# Substitutions in a minibinder against a reactive intermediate/imine deaminase

The target is a reactive intermediate/imine deaminase from Actinomycetota.

Target sequence: MSVSTVLTPSVPRPVGPYSSAVRAGDWLILSGQLGRIPDSGQLVDGGSAAQTRQILANIVAILGDCAASLADVAKTTIFVTDIGSLEEVNATYAEVFGEFRPARSMVEVAALPGGAAVEIEVWAHLG

Starting binder sequence: SMSEEEKLRALQEFKARLLAAETQEEARAILLELAELFGVPISDGVLTEVSRHVFRLMKKVGPLLSPYVMFQMFKVLVRKAAKEERARAQ

All structures and outcomes here are computed predictions, and none has been tested by experiment.

## Helix 3, the adjoining loop and helix 4

If the binder undergoes R56L, its complex with the target is predicted to form about as readily. In helix 3, R56 hydrogen-bonds to the backbone of target V96 and lies against G98, whereas leucine finds no lasting partner. The arginine's contacts therefore seem dispensable. The starting design remains the running best.

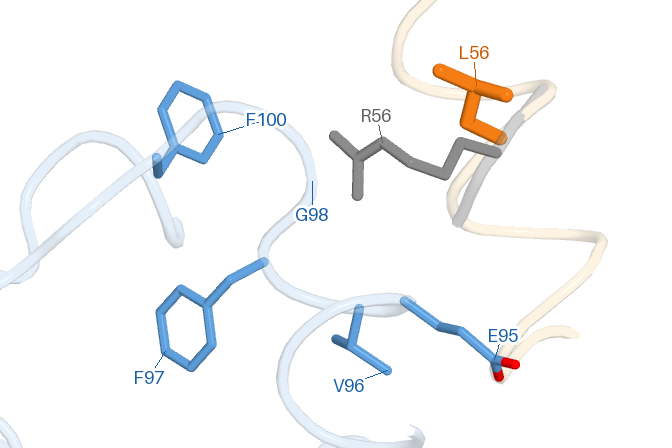
R56L, with the old side chain in gray, the new one in orange, and target residues including V96 and G98 in blue. Here and below, any dashes link polar atoms that lie close in one sampled model; only those that persist from model to model count as bonds in the text.

With L65Q and L77F together, the binder is predicted to end up binding worse. Beforehand, loop residue L65 rests on target A57 and V60, while L77 in helix 4 only grazes target S69. The mutant cannot be placed reliably on the target. Polar glutamine may suit the nonpolar patch poorly, but this pair alone cannot separate the substitutions, and it is set aside.

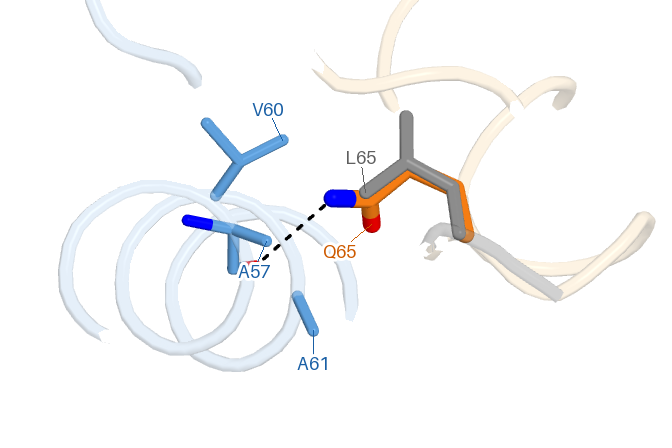
L65Q beside target A57, V60 and A61.

If you make L64G, predicted binding goes down sharply. L64 in helix 3 lies across target R53, Q54 and A57, and the glycine mutant has no dependable bound arrangement. Glycine removes the side chain and also tends to loosen helices, so either effect could contribute. L64 stays.

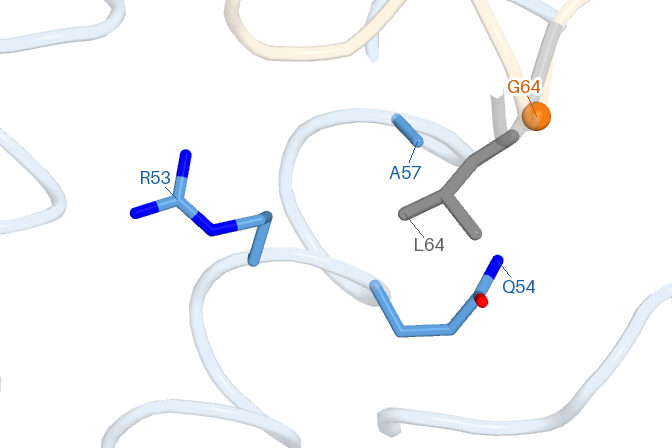
L64G beside target R53, Q54 and A57.

Should L77F be adopted alone, the target is expected to be held much more tightly. Where leucine hardly reaches target S69, the larger ring settles against both S69 and F100, and binder V61 gains contact with target V96. The ring probably fills space that leucine leaves open. This also points to L65Q as the liability in the earlier pair. The L77F mutant becomes the running best.

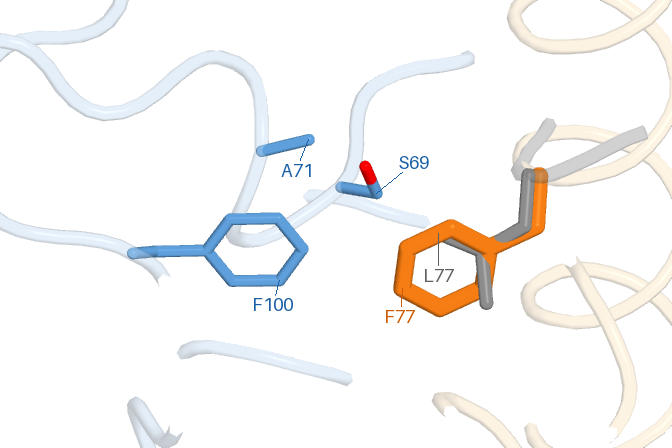
L77F beside target S69, A71 and F100.

If the binder undergoes Q72H and F77L, the modelled complex forms far less readily. In the running best, Q72 of helix 4 hydrogen-bonds to the backbone of target G64, and F77 meets target S69 and F100. The mutant's placement is too uncertain to show new contacts. Losing the ring could explain much of the drop, leaving the histidine's effect unknown. Neither substitution is kept.

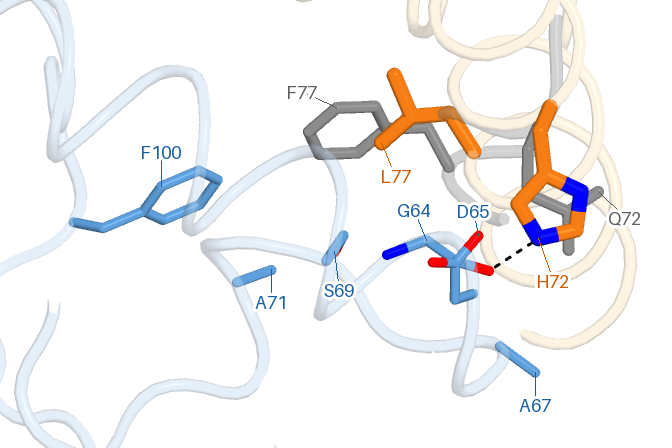
Q72H and F77L with target residues including G64, S69 and F100.

## Around target E99 and F100

As for H53N, the binder ends up binding worse in the prediction. H53 in helix 3 leans on target F100, which the smaller asparagine scarcely reaches. A flat ring seems to offer this aromatic neighbor more useful surface than a short amide does. H53 is retained.

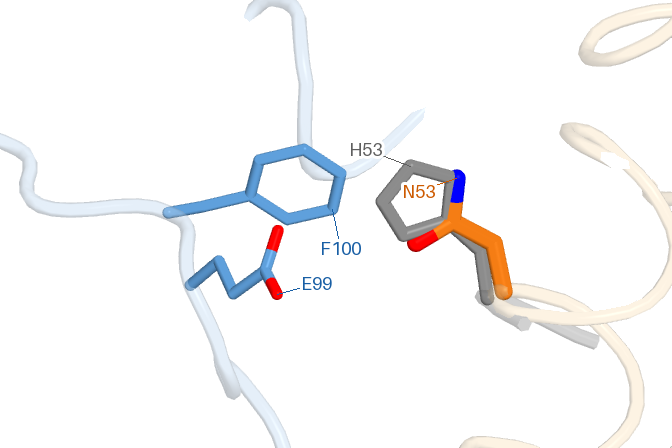
H53N beside target E99 and F100.

If you make H53Y instead, computed binding falls steeply. Tyrosine keeps the contact with target F100 and also touches and hydrogen-bonds to E99. Elsewhere, however, binder R56 loses its hydrogen bond to target V96, and binder V61 loses its contact with that residue. Accommodating the longer, hydroxyl-tipped ring may shift helix 3 unfavorably, so a new hydrogen bond need not mean a net gain. The running best is unchanged.

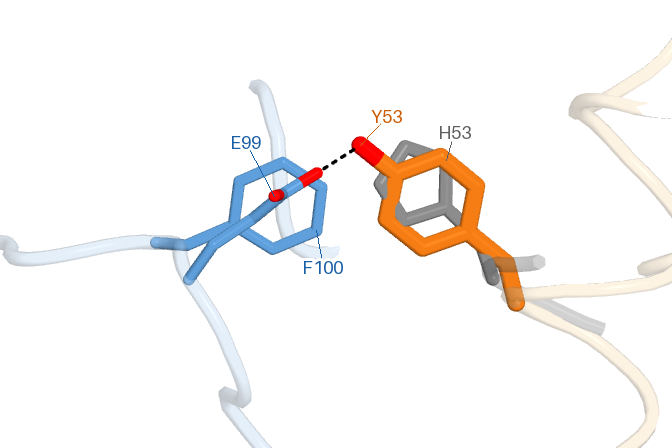
H53Y beside target E99 and F100.

## Along the target helix from R53 to G64

Should L65R be adopted, the predicted hold on the target is far weaker. The binder's leucine covers target A57 and V60, and with arginine no trustworthy complex emerges. Together with the glutamine result, this suggests that the patch needs a hydrophobic partner and tolerates polar or charged groups poorly. L65 stays.

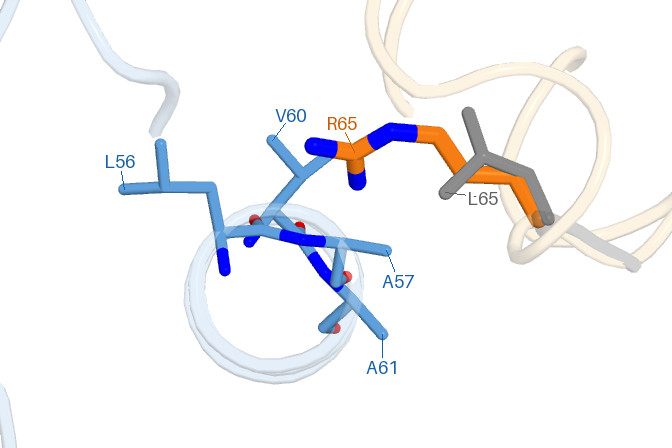
L65R laid onto the earlier design's pose, beside target L56, A57, V60 and A61.

If the binder undergoes V69S, the complex is expected to form more readily. Valine at this helix 4 position touches target A61. Serine preserves that contact and adds a hydrogen bond to target S10, while binder H53 picks up contact with target E99. A small polar group plausibly works here because it has a partner within reach. V69S joins L77F in the running best.

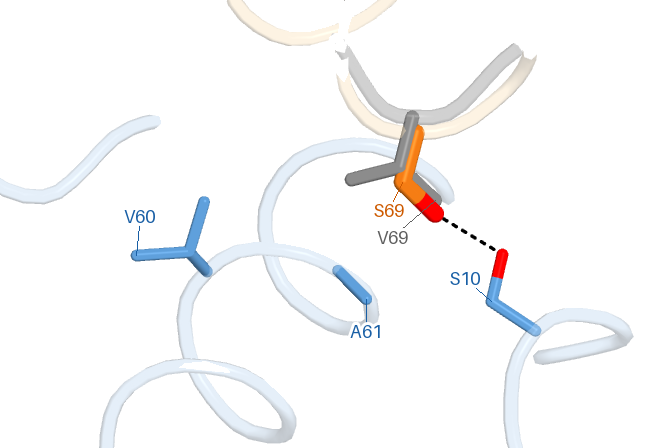
V69S beside target S10, V60 and A61.

With K60A and Q72N, the binder ends up with better predicted binding. In helix 3, A60 keeps the lysine's backbone hydrogen bond to target R53 and its contact with E95. It also touches target V96, which binder V61 now leaves. Binder N72 sits against target G64, as glutamine does just before the change. Shorter side chains may allow a closer fit, but neither substitution can be credited alone. Both are carried forward.

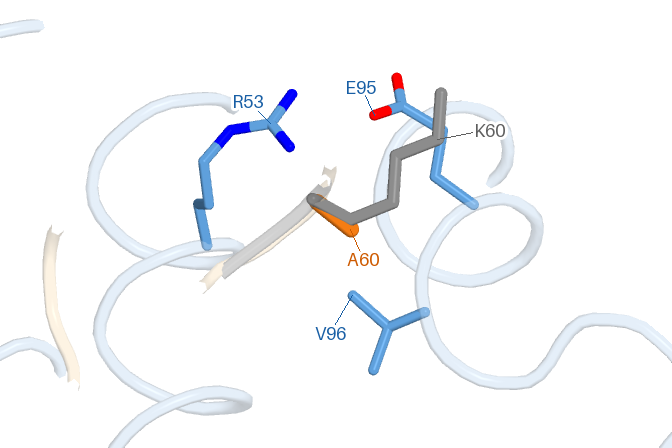
K60A beside target R53, E95 and V96.

## Target A67 to D72 and the surface around V96

If you make R56E and K80Q, predicted binding stays roughly level. Binder E56 gives up the arginine's contacts with target V96 and G98, while binder V61 regains target V96. In helix 4, K80 touches target A71 and forms a salt bridge with D72, whereas Q80 hydrogen-bonds to target S69 and D72. The result fits the earlier tolerance at position 56, though opposing effects could be cancelling. The pair is not kept.

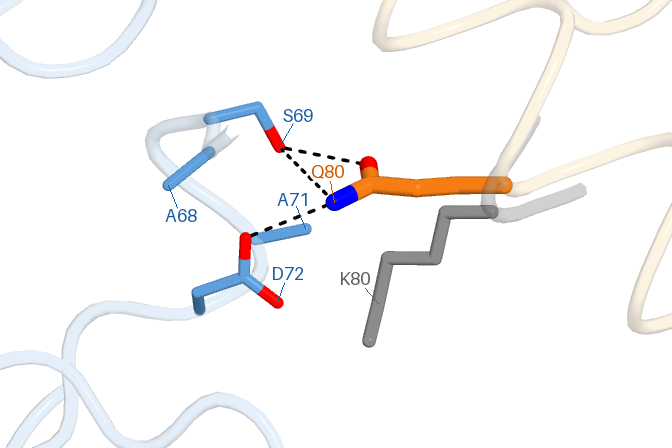
K80Q beside target A68, S69, A71 and D72.

Should V76G be adopted, the target is predicted to be held more tightly. V76 in helix 4 presses against target loop residues A67, A68 and S69, which glycine only brushes. Meanwhile, binder F77 gains contact with target A71, and binder K83 hydrogen-bonds to the backbone of target L126 and G127. Removing bulk may let the rest of the helix settle closer. This mutant becomes the running best.

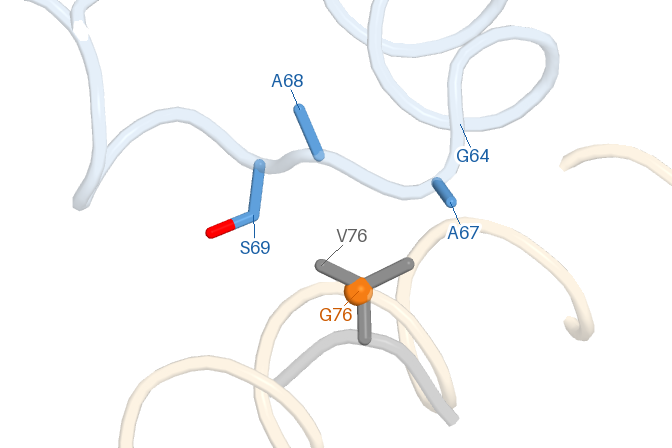
V76G beside target G64, A67, A68 and S69.

If the binder undergoes L57F, the computed complex forms less readily. L57 in helix 3 nestles against target L70 and V96. Phenylalanine keeps both and reaches target F100, but binder H53 loses contact with target E99. The ring may crowd a site that leucine already fills adequately, and L57 is retained.

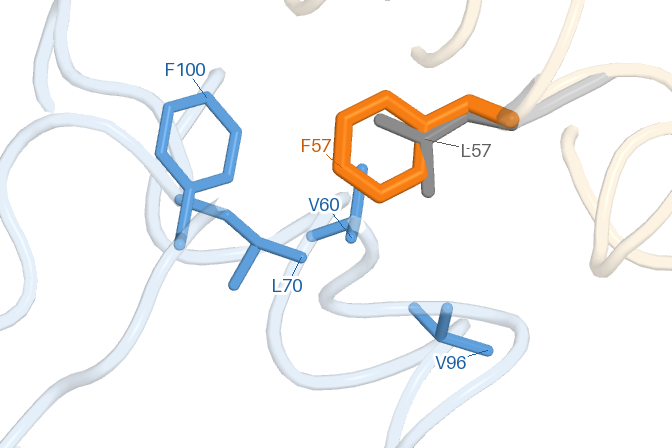
L57F among target V60, L70, V96 and F100.

As for V61D, the binder is expected to end up binding far worse. V61 in helix 3 sits against target A57, and the aspartate mutant yields no reliable binding geometry. A likely cost is drawing a charged group out of water to face a methyl group that cannot compensate for it. V61 stays.

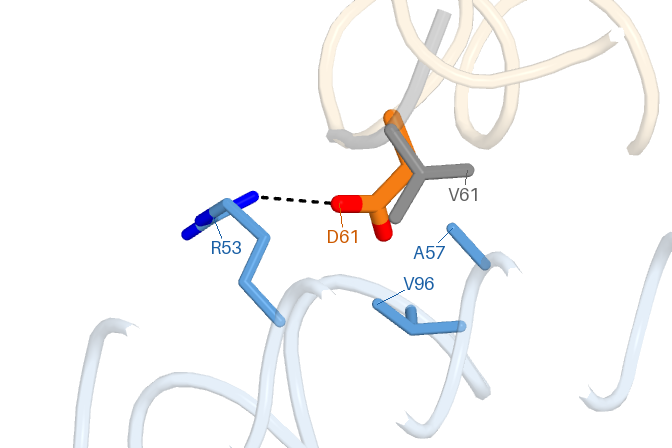
V61D beside target R53, A57 and V96.

## Helices 3 and 4 against the target's loops

If you make H53F, modelled binding stays about where it is. Phenylalanine lies against target E99 and F100 just as histidine does. Alongside the asparagine and tyrosine mutants, this suggests that a ring suits the site but tyrosine's extra hydroxyl does not, although those mutants come from an earlier running best. Histidine remains in place.

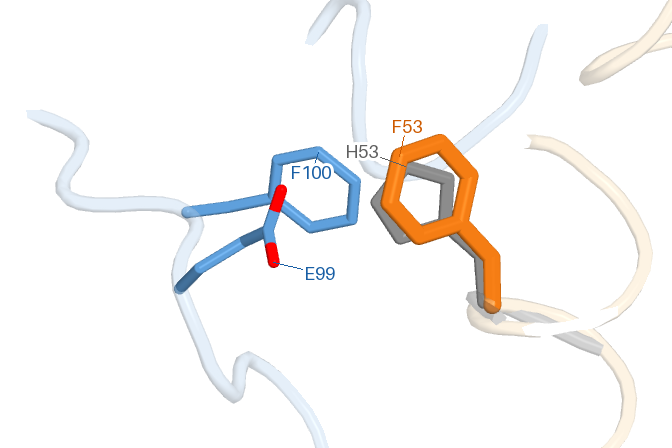
H53F beside target E99 and F100.

Should L57F and K80I be adopted together, the target is expected to be held much more weakly. Binder F57 keeps target L70 but trades V96 for V60. Binder I80 touches target A71 and D72 without the lysine's salt bridge. Also lost are the contact of binder H53 with target E99 and the hydrogen bonds from binder S69 to target S10 and binder K83 to target L126. The drop exceeds that of L57F alone, so K80I appears to add harm in this setting, perhaps by denying target D72 a polar partner. Neither is kept.

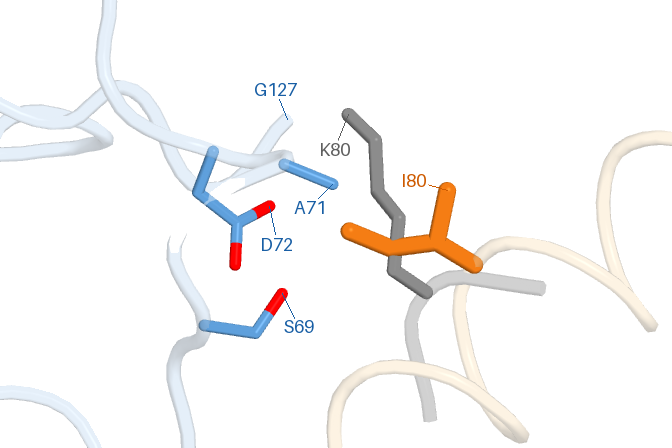
K80I beside target S69, A71, D72 and G127.

If the binder undergoes R79V, the complex is predicted to form about as readily as before. R79 in helix 4 rests against target A67, which valine only skims, and binder K83 loses its hydrogen bond to target G127. These contacts seem to contribute little, and the running best stands.

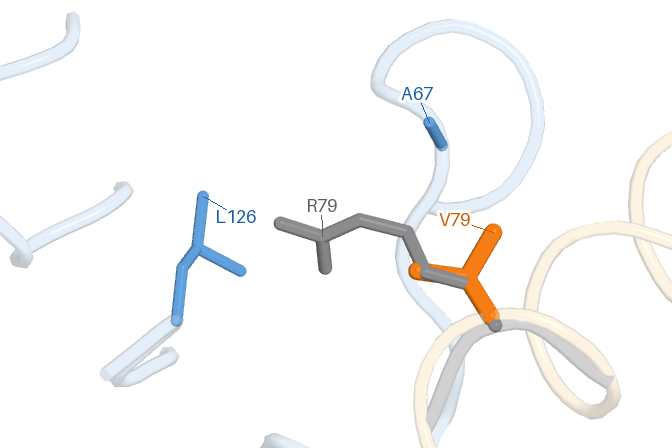
R79V beside target A67 and L126.

## The interface as a whole

The best design overall carries K60A, V69S, Q72N, V76G and L77F. It is predicted to bind far better than the start, and its interface is modelled with confidence.

Final binder sequence: SMSEEEKLRALQEFKARLLAAETQEEARAILLELAELFGVPISDGVLTEVSRHVFRLMKAVGPLLSPYSMFNMFKGFVRKAAKEERARAQ

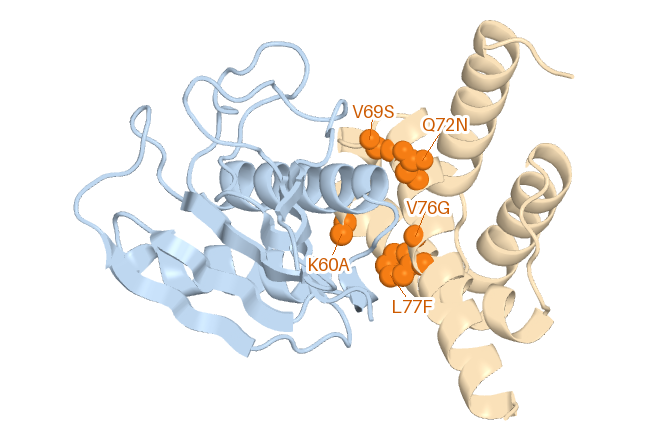
The whole final complex, with the target in pale blue, the binder in pale orange and the side chains that differ from the start as orange spheres.

The predictions favor a hydrophobic face built from binder L57, V61, L64 and L65, covering target A57, V60, L70 and V96. They also favor rings beside target F100: phenylalanine at binder position 77, and histidine or phenylalanine at 53. Small residues suit other binder sites, with serine at 69 reaching target S10 and glycine at 76 facing the loop around target A68. Binder A60 and N72 are supported only as a pair. Binder position 80 appears to prefer lysine or another polar partner for target D72, while 56 and 79 tolerate the replacements tried.

The predictions argue against aspartate at binder position 61, glycine at 64, polar or charged groups at 65, phenylalanine at 57 (especially with isoleucine at 80), and asparagine or tyrosine at 53. Overall, they favor keeping the target's nonpolar patches covered, with side chains sized so that their neighbors can also reach the surface.